Mutating a nanobody against a DUF1330 protein

The target is a DUF1330 domain-containing protein from Pseudomonadota.

Target sequence: MWIRSAFWTGNIKAGQEAAFRQGIDIEMIPGLQRLAGVRGAKALWPHRYEDKAPEHACIVLVEFDSVEAIEHMLASPERAALRKQALRLIEMFDGALTHIDCEVG

Starting nanobody, numbered sequentially along its chain: EVQLVESGGGLVQPGRSLTLSCAASGFLSRFNYVGWYRQAPGKQRELVAAIYEGETLYADSVKGRFTISRDNAKNSIYLQMNSLRPEDTALYYCAARNVRVFRSPYWGQGTQVTVSS

All structures and binding outcomes described here are computed predictions, and none comes from an experiment.

1. The first mutant changes Glu53 to Met and Leu57 to Ile, both in the binder's CDR2. Glu53 grazes target Arg83, while Leu57 rests against target Leu87 and Arg88. The predicted change in binding is a decrease, so the starting design remains the incumbent, the best design so far. No reliable bound arrangement emerges, and the effects of the two mutations cannot be separated.

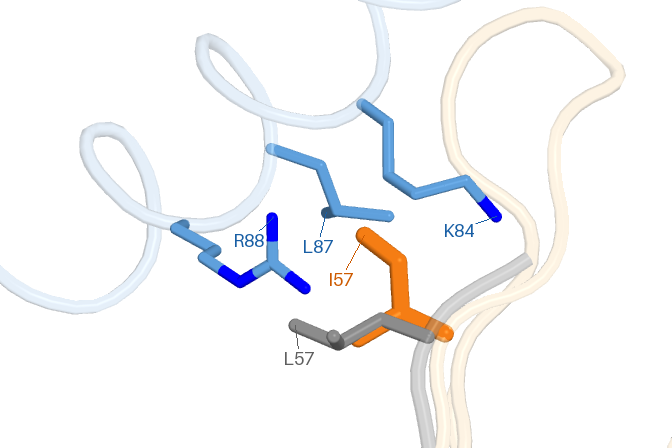
Leu57 to Ile is overlaid on the earlier pose, with the old side chain gray, the new one orange, and target Lys84, Leu87 and Arg88 blue. Dashes in these pictures mark polar contacts in a single prediction; the text counts only contacts that most of the models share.

2. In CDR1, Tyr33 to Val replaces a ring that lies against target Leu87, Ile90 and Glu91 and hydrogen-bonds to that glutamate. Owing to this mutation, the modelled complex strengthens, and the mutant becomes the incumbent. Val33 only brushes Leu87 and Glu91, but binder Glu53 gains a salt bridge with target Arg83. The smaller side chain may let the neighboring loop settle more favorably, outweighing the lost contacts.

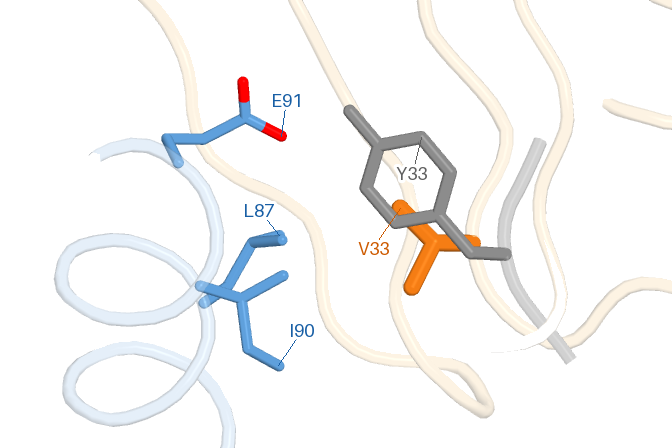
Tyr33 to Val is shown with target Leu87, Ile90 and Glu91.

3. Val99 to Trp enlarges a CDR3 residue that contacts target Ile90 and shares a backbone hydrogen bond with target Leu97. This mutant is expected to bind far less avidly than the incumbent, so Val99 stays. It cannot be placed on the target with confidence. Plausibly, an indole is too bulky for a spot where the two backbones must approach closely.

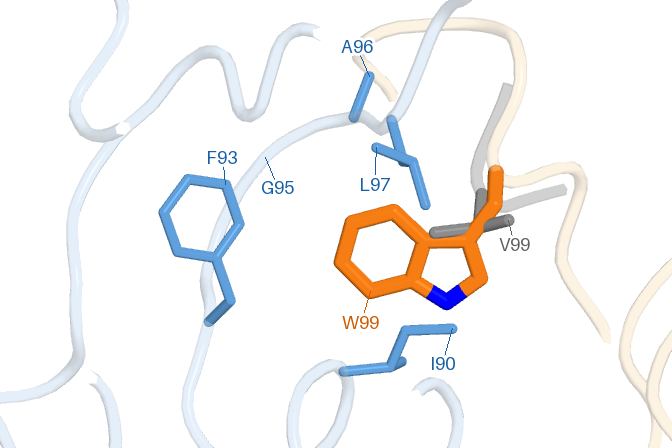
Val99 to Trp is shown with target Ile90, Phe93 and Leu97.

4. Tyr52 to Ser removes a CDR2 ring that sits against Arg83, Leu87 and Ile90 on the target's helical surface. Predicted affinity goes down sharply, and Tyr52 is kept. There is no dependable structure to inspect, but serine is probably too short and polar to cover this largely hydrophobic patch.

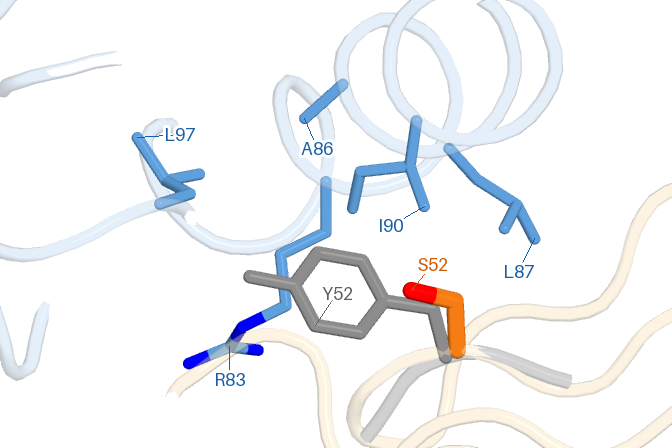
Tyr52 to Ser is overlaid on the earlier pose beside target Arg83, Leu87 and Ile90.

5. This mutant combines Glu55 to Met in CDR2 with Arg97 to Ala in CDR3. Glu55 lies against target Ala80 and Arg83, and Arg97 hydrogen-bonds to the backbone of target Phe93 and Gly95. As modelled, the mutant binds much less tightly than the incumbent, and both mutations are dropped. Its placement is uncertain. Alanine cannot supply arginine's side-chain hydrogen bonds, and methionine removes a negative charge near Arg83, so either could contribute.

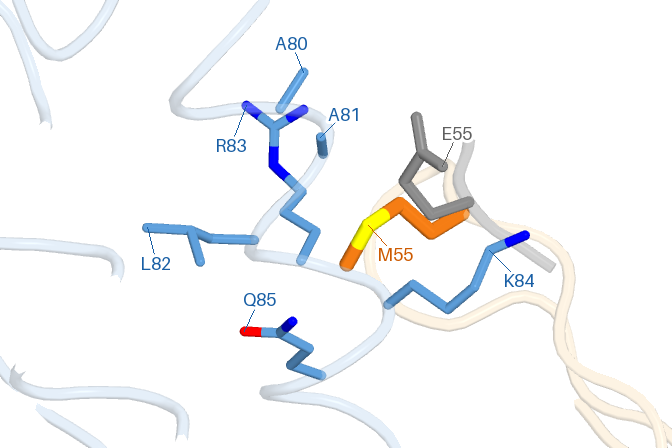
Glu55 to Met is overlaid on the earlier pose beside target Ala80, Arg83 and Lys84.

6. Val99 to Ser puts a small hydroxyl side chain where the binder touches target Ile90 and pairs with the backbone of target Leu97. The computed change in binding is a large decrease, leaving the incumbent in place. No trustworthy pose results. Since serine and tryptophan both fare badly, the site seems to need a side chain that is both compact and nonpolar.

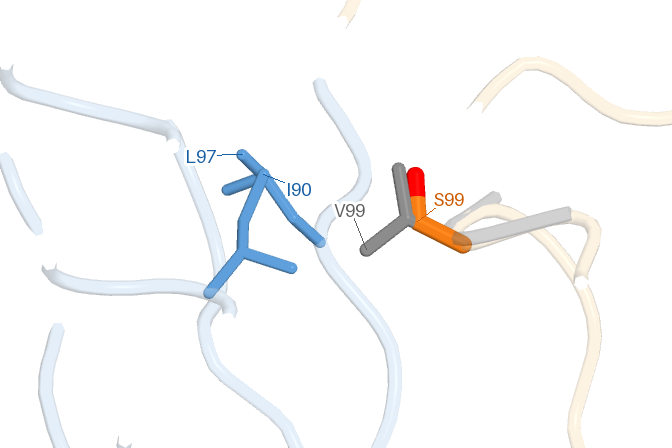
Val99 to Ser is overlaid on the earlier pose beside target Ile90 and Leu97.

7. Tyr52 to Leu offers an aliphatic group in place of the ring covering target Arg83, Leu87 and Ile90. With this mutation the predicted complex weakens greatly, and Tyr52 again stays. The bound geometry is unresolved. Taken with the serine result, this suggests that hydrophobicity is insufficient and that tyrosine's reach or flat face matters.

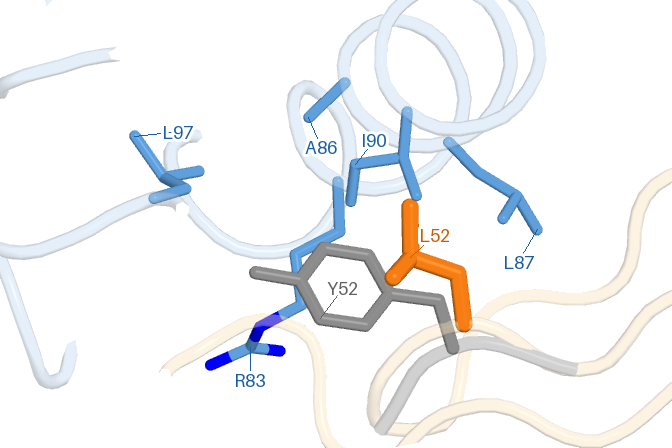
Tyr52 to Leu is overlaid on the earlier pose beside target Arg83, Leu87 and Ile90.

8. Leu57 to Tyr introduces a ring at the CDR2 position that meets target Leu87 and Arg88. The mutant is predicted to bind far less avidly than the incumbent and is set aside. It finds no convincing position on the target, perhaps because the long, rigid ring cannot fit the space that leucine occupies.

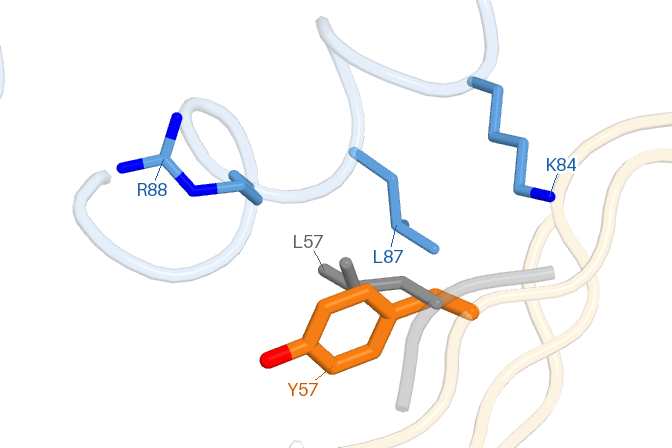
Leu57 to Tyr is shown with target Lys84, Leu87 and Arg88.

9. In CDR3, Phe102 to Leu replaces a ring lying over target Thr9, Gly10 and Gly95. Predicted affinity goes up, giving a new incumbent with Val33 and Leu102. The leucine contacts target Gly95 and Ala96, while binder Arg97 trades its hydrogen bond to the Gly95 backbone for one to the backbone of target Ile90. An aliphatic side chain may adapt better to this surface of small residues, although the shift in Arg97 could also matter.

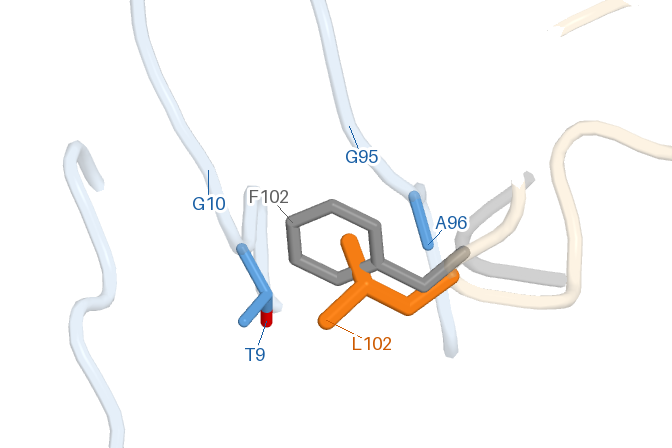
Phe102 to Leu is shown with target Thr9, Gly10, Gly95 and Ala96.

10. Leu57 to Ile now appears by itself, moving the branch point of the side chain that touches target Leu87 and Arg88. Taken alone, this mutation is expected to make binding less tight, and it is not retained. Ile57 contacts target Lys84 and Leu87. Elsewhere, binder Leu47 and Ala50 lose their respective contacts with target Glu91 and Leu87, and binder Arg97 loses its bond to target Ile90. Binder Lys63 also approaches the like-charged target Lys84. Branching nearer the backbone apparently disturbs the fit well beyond one residue.

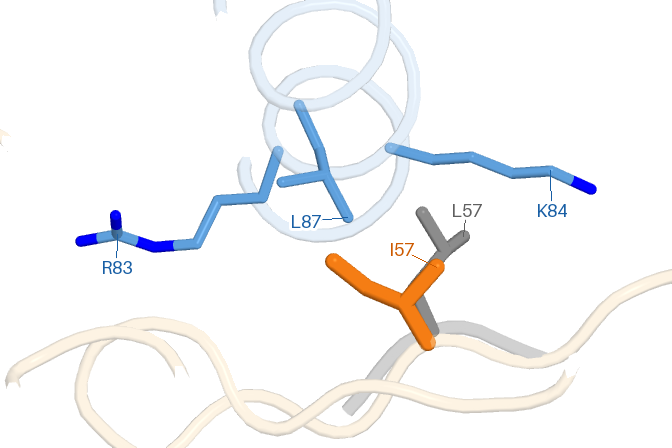
Leu57 to Ile is shown with target Arg83, Lys84 and Leu87, with the old binder superposed on the new pose.

11. Leu57 to Arg places a long, charged side chain where leucine meets target Leu87 and Arg88. The predicted change in binding is a steep decrease, so the incumbent stands. No pose is reliable enough to show the cause, but repulsion from target Lys84 and Arg88 is a reasonable inference.

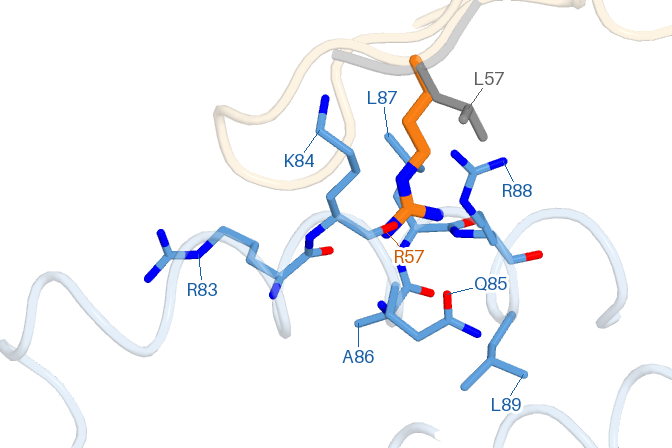
Leu57 to Arg is overlaid on the earlier pose beside target Lys84, Leu87 and Arg88.

12. Two CDR3 mutations come together, Leu102 to Met and Arg103 to Glu. Leu102 touches target Gly95 and Ala96, whereas Arg103 has no persistent partner on the target. Owing to the pair, the computed complex strengthens, and both join Val33 in the incumbent. Met102 keeps leucine's contacts and adds target Thr9, and binder Arg97 regains its bond to the Gly95 backbone. Glu103 makes no lasting contact. Methionine's flexible reach may help, but so may the charge reversal, and neither can be credited separately.

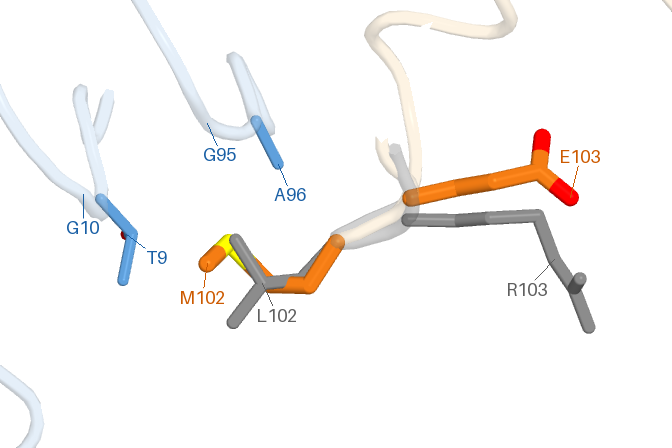
Leu102 to Met and Arg103 to Glu are shown with target Thr9, Gly10, Gly95 and Ala96.

13. Glu53 to Tyr in CDR2 accompanies Met102 to Trp in CDR3. Glu53 lightly touches target Arg83, and Met102 covers target Thr9, Gly95 and Ala96. The mutant is expected to bind much less avidly than the incumbent and is discarded. The nanobody adopts a different pose, with Trp102 against target Lys42, Leu44 and Leu61 and Tyr53 lacking a consistent partner. The indole may not fit the original site, though the tyrosine could share responsibility.

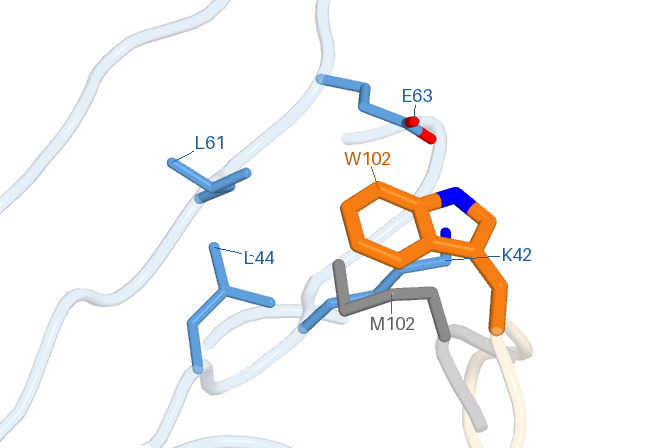
Met102 to Trp is shown with target Lys42, Leu44 and Leu61, with the old binder superposed on the new pose.

14. Met102 to Pro puts a short, cyclic residue in place of the chain spanning target Thr9, Gly95 and Ala96. Predicted affinity goes down, and Met102 remains. Proline reaches only Ala96. Reduced coverage probably explains the loss, perhaps together with a constraint on the CDR3 backbone.

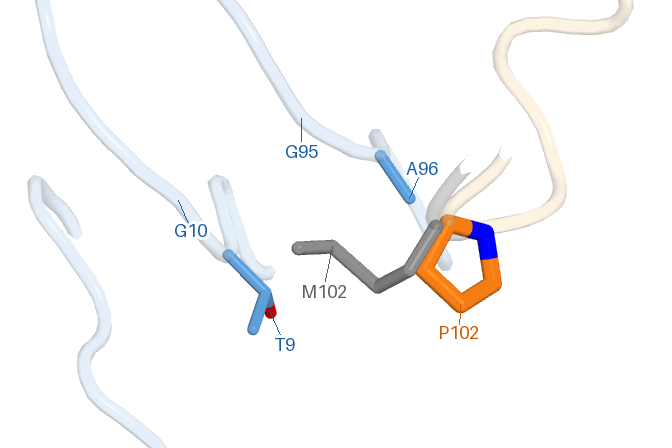
Met102 to Pro is shown with target Thr9, Gly10, Gly95 and Ala96.

15. This mutant pairs Glu55 to Leu in CDR2 with Arg100 to Ser in CDR3. Glu55 rests on target Ala80 and Arg83, while Arg100 skims target Ala96, Leu97 and Thr98. As modelled, the mutant binds less tightly than the incumbent, and neither mutation is kept. Both new residues preserve the old contacts, so local packing does not explain the result. Binder Arg97 does lose its bond to target Gly95, and binder Lys63 nears the positive target Arg88. These shifts, or the loss of negative charge beside Arg83, may contribute.

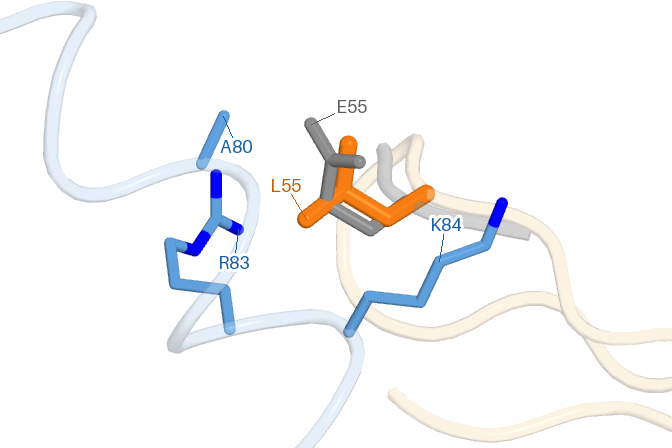
Glu55 to Leu is shown with target Ala80, Arg83 and Lys84.

16. Ala50 to Glu and Leu57 to Asp add two carboxylates to CDR2. Both original residues contact target Leu87, and Leu57 also meets target Arg88. The computed change in binding is a large decrease, and the incumbent is unchanged. No credible bound structure is obtained. Surrounding the hydrophobic Leu87 with charges would probably carry a heavy desolvation cost.

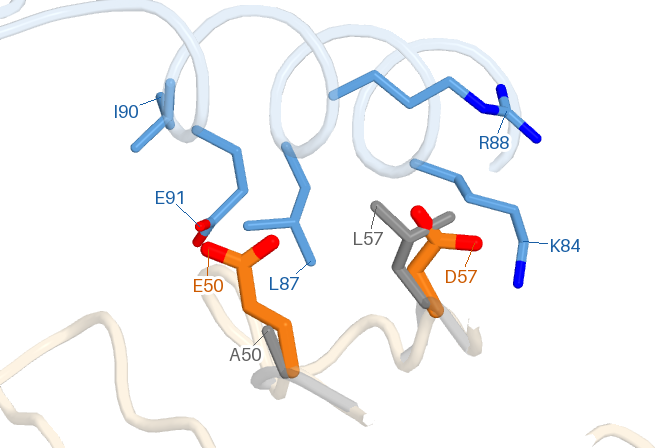
Ala50 to Glu and Leu57 to Asp are overlaid on the earlier pose beside target Leu87, Arg88 and Glu91.

17. Met102 to Tyr brings an aromatic ring to the position touching target Thr9, Gly95 and Ala96. Because of this mutation the modelled complex weakens, so methionine is retained. Tyr102 contacts target Thr9, Gly10 and Gly95, just as phenylalanine does in the starting design. Both rings miss Ala96, suggesting that a flexible chain follows this surface better.

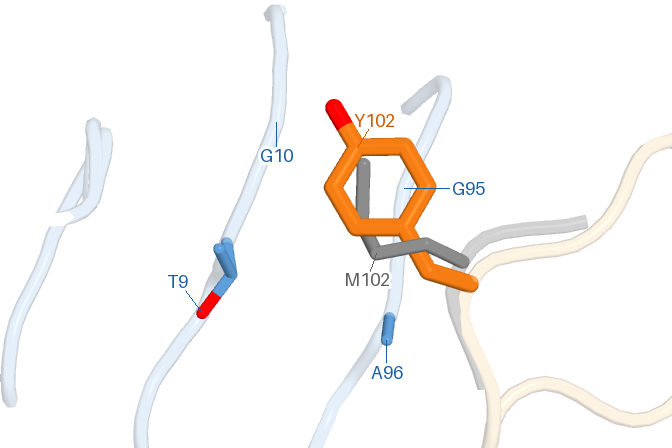
Met102 to Tyr is shown with target Thr9, Gly10, Gly95 and Ala96.

18. Leu57 to Asp, now on its own, replaces the side chain lying against target Leu87 and Arg88. The mutant is predicted to bind less avidly than the incumbent, and Leu57 stays. Asp57 forms a salt bridge with Arg88 and touches target Lys84, while binder Tyr52 and Glu53 gain packing against target Ala86 and Arg83, respectively. These additions apparently fail to repay the loss of leucine's hydrophobic contact with Leu87.

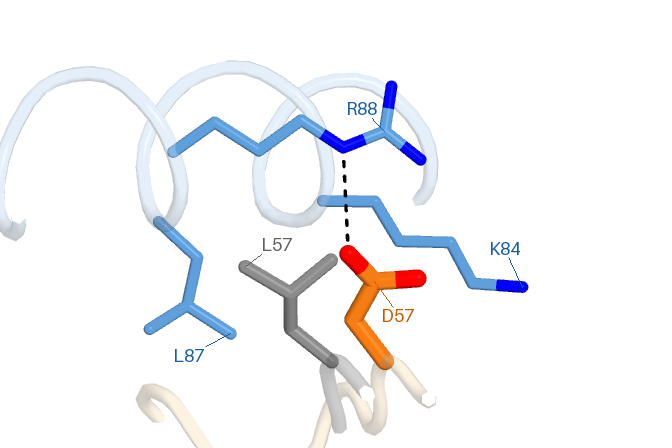
Leu57 to Asp is shown with target Lys84, Leu87 and Arg88.

19. Ala50 to Trp and Ile51 to Leu alter adjacent CDR2 residues. Ala50 sits against target Leu87, which Ile51 only grazes. Predicted affinity falls steeply, and neither mutation is carried forward. Trp50 contacts target Leu87, Ile90 and Glu91, while Leu51 has no stable contact. Binder Glu55 moves from target Ala80 and Arg83 to Leu87, binder Arg97 loses its bond to Ile90, and binder Tyr37 gains one to target Lys13. The indole may push the interface out of register, although its effect is not isolated.

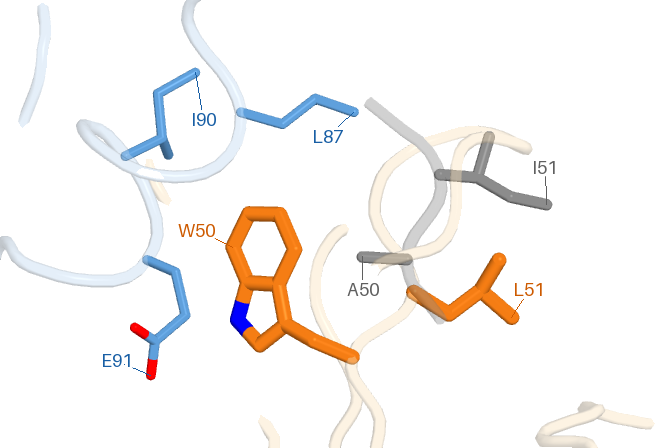
Ala50 to Trp and Ile51 to Leu are shown with target Leu87, Ile90 and Glu91.

The best design overall is mutant 12, which differs from the start by Tyr33 to Val, Phe102 to Met and Arg103 to Glu. It is predicted to bind far better than the starting nanobody, and its interface is modelled with moderate confidence.

Final sequence: EVQLVESGGGLVQPGRSLTLSCAASGFLSRFNVVGWYRQAPGKQRELVAAIYEGETLYADSVKGRFTISRDNAKNSIYLQMNSLRPEDTALYYCAARNVRVMESPYWGQGTQVTVSS

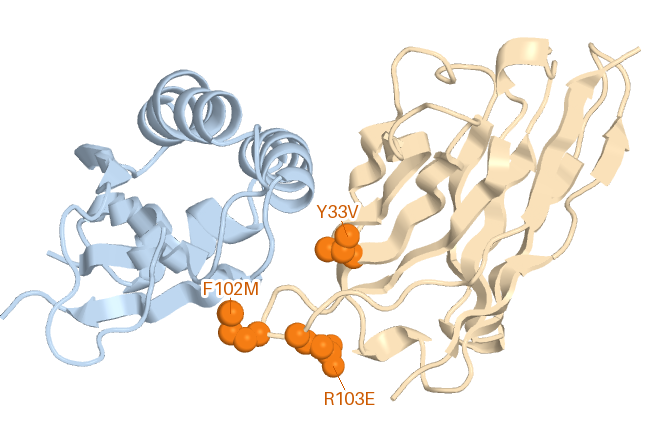
The whole final complex shows the target in pale blue and the binder in pale orange, with binder Val33, Met102 and Glu103 as orange spheres.

The predictions favor a binder that surrounds target Leu87 with closely fitting, largely nonpolar side chains: a small alanine at 50, a tyrosine ring at 52 and a leucine at 57. Around this core, binder Glu55 lies against target Ala80 and Arg83, and the backbone of binder Thr56 hydrogen-bonds to target Lys84. Framework residues Tyr37 and Leu47 meet target Glu91, the tyrosine adding a hydrogen bond. At binder position 33, valine is preferred to tyrosine despite touching the target less.

In CDR3, the predictions favor Arg97 for hydrogen bonds to the backbone of target Ile90, Phe93 and Gly95, and a compact, nonpolar Val99 whose backbone pairs with target Leu97. Binder position 102 suits a flexible aliphatic residue, with methionine alongside Glu103 the best combination tried. They disfavor rings at 102, a bulky or polar residue at 99, loss of the ring at 52, and every replacement tried at 57, especially tyrosine and arginine. Bulk or charge at 50 also looks unfavorable, although that evidence comes only from double mutants.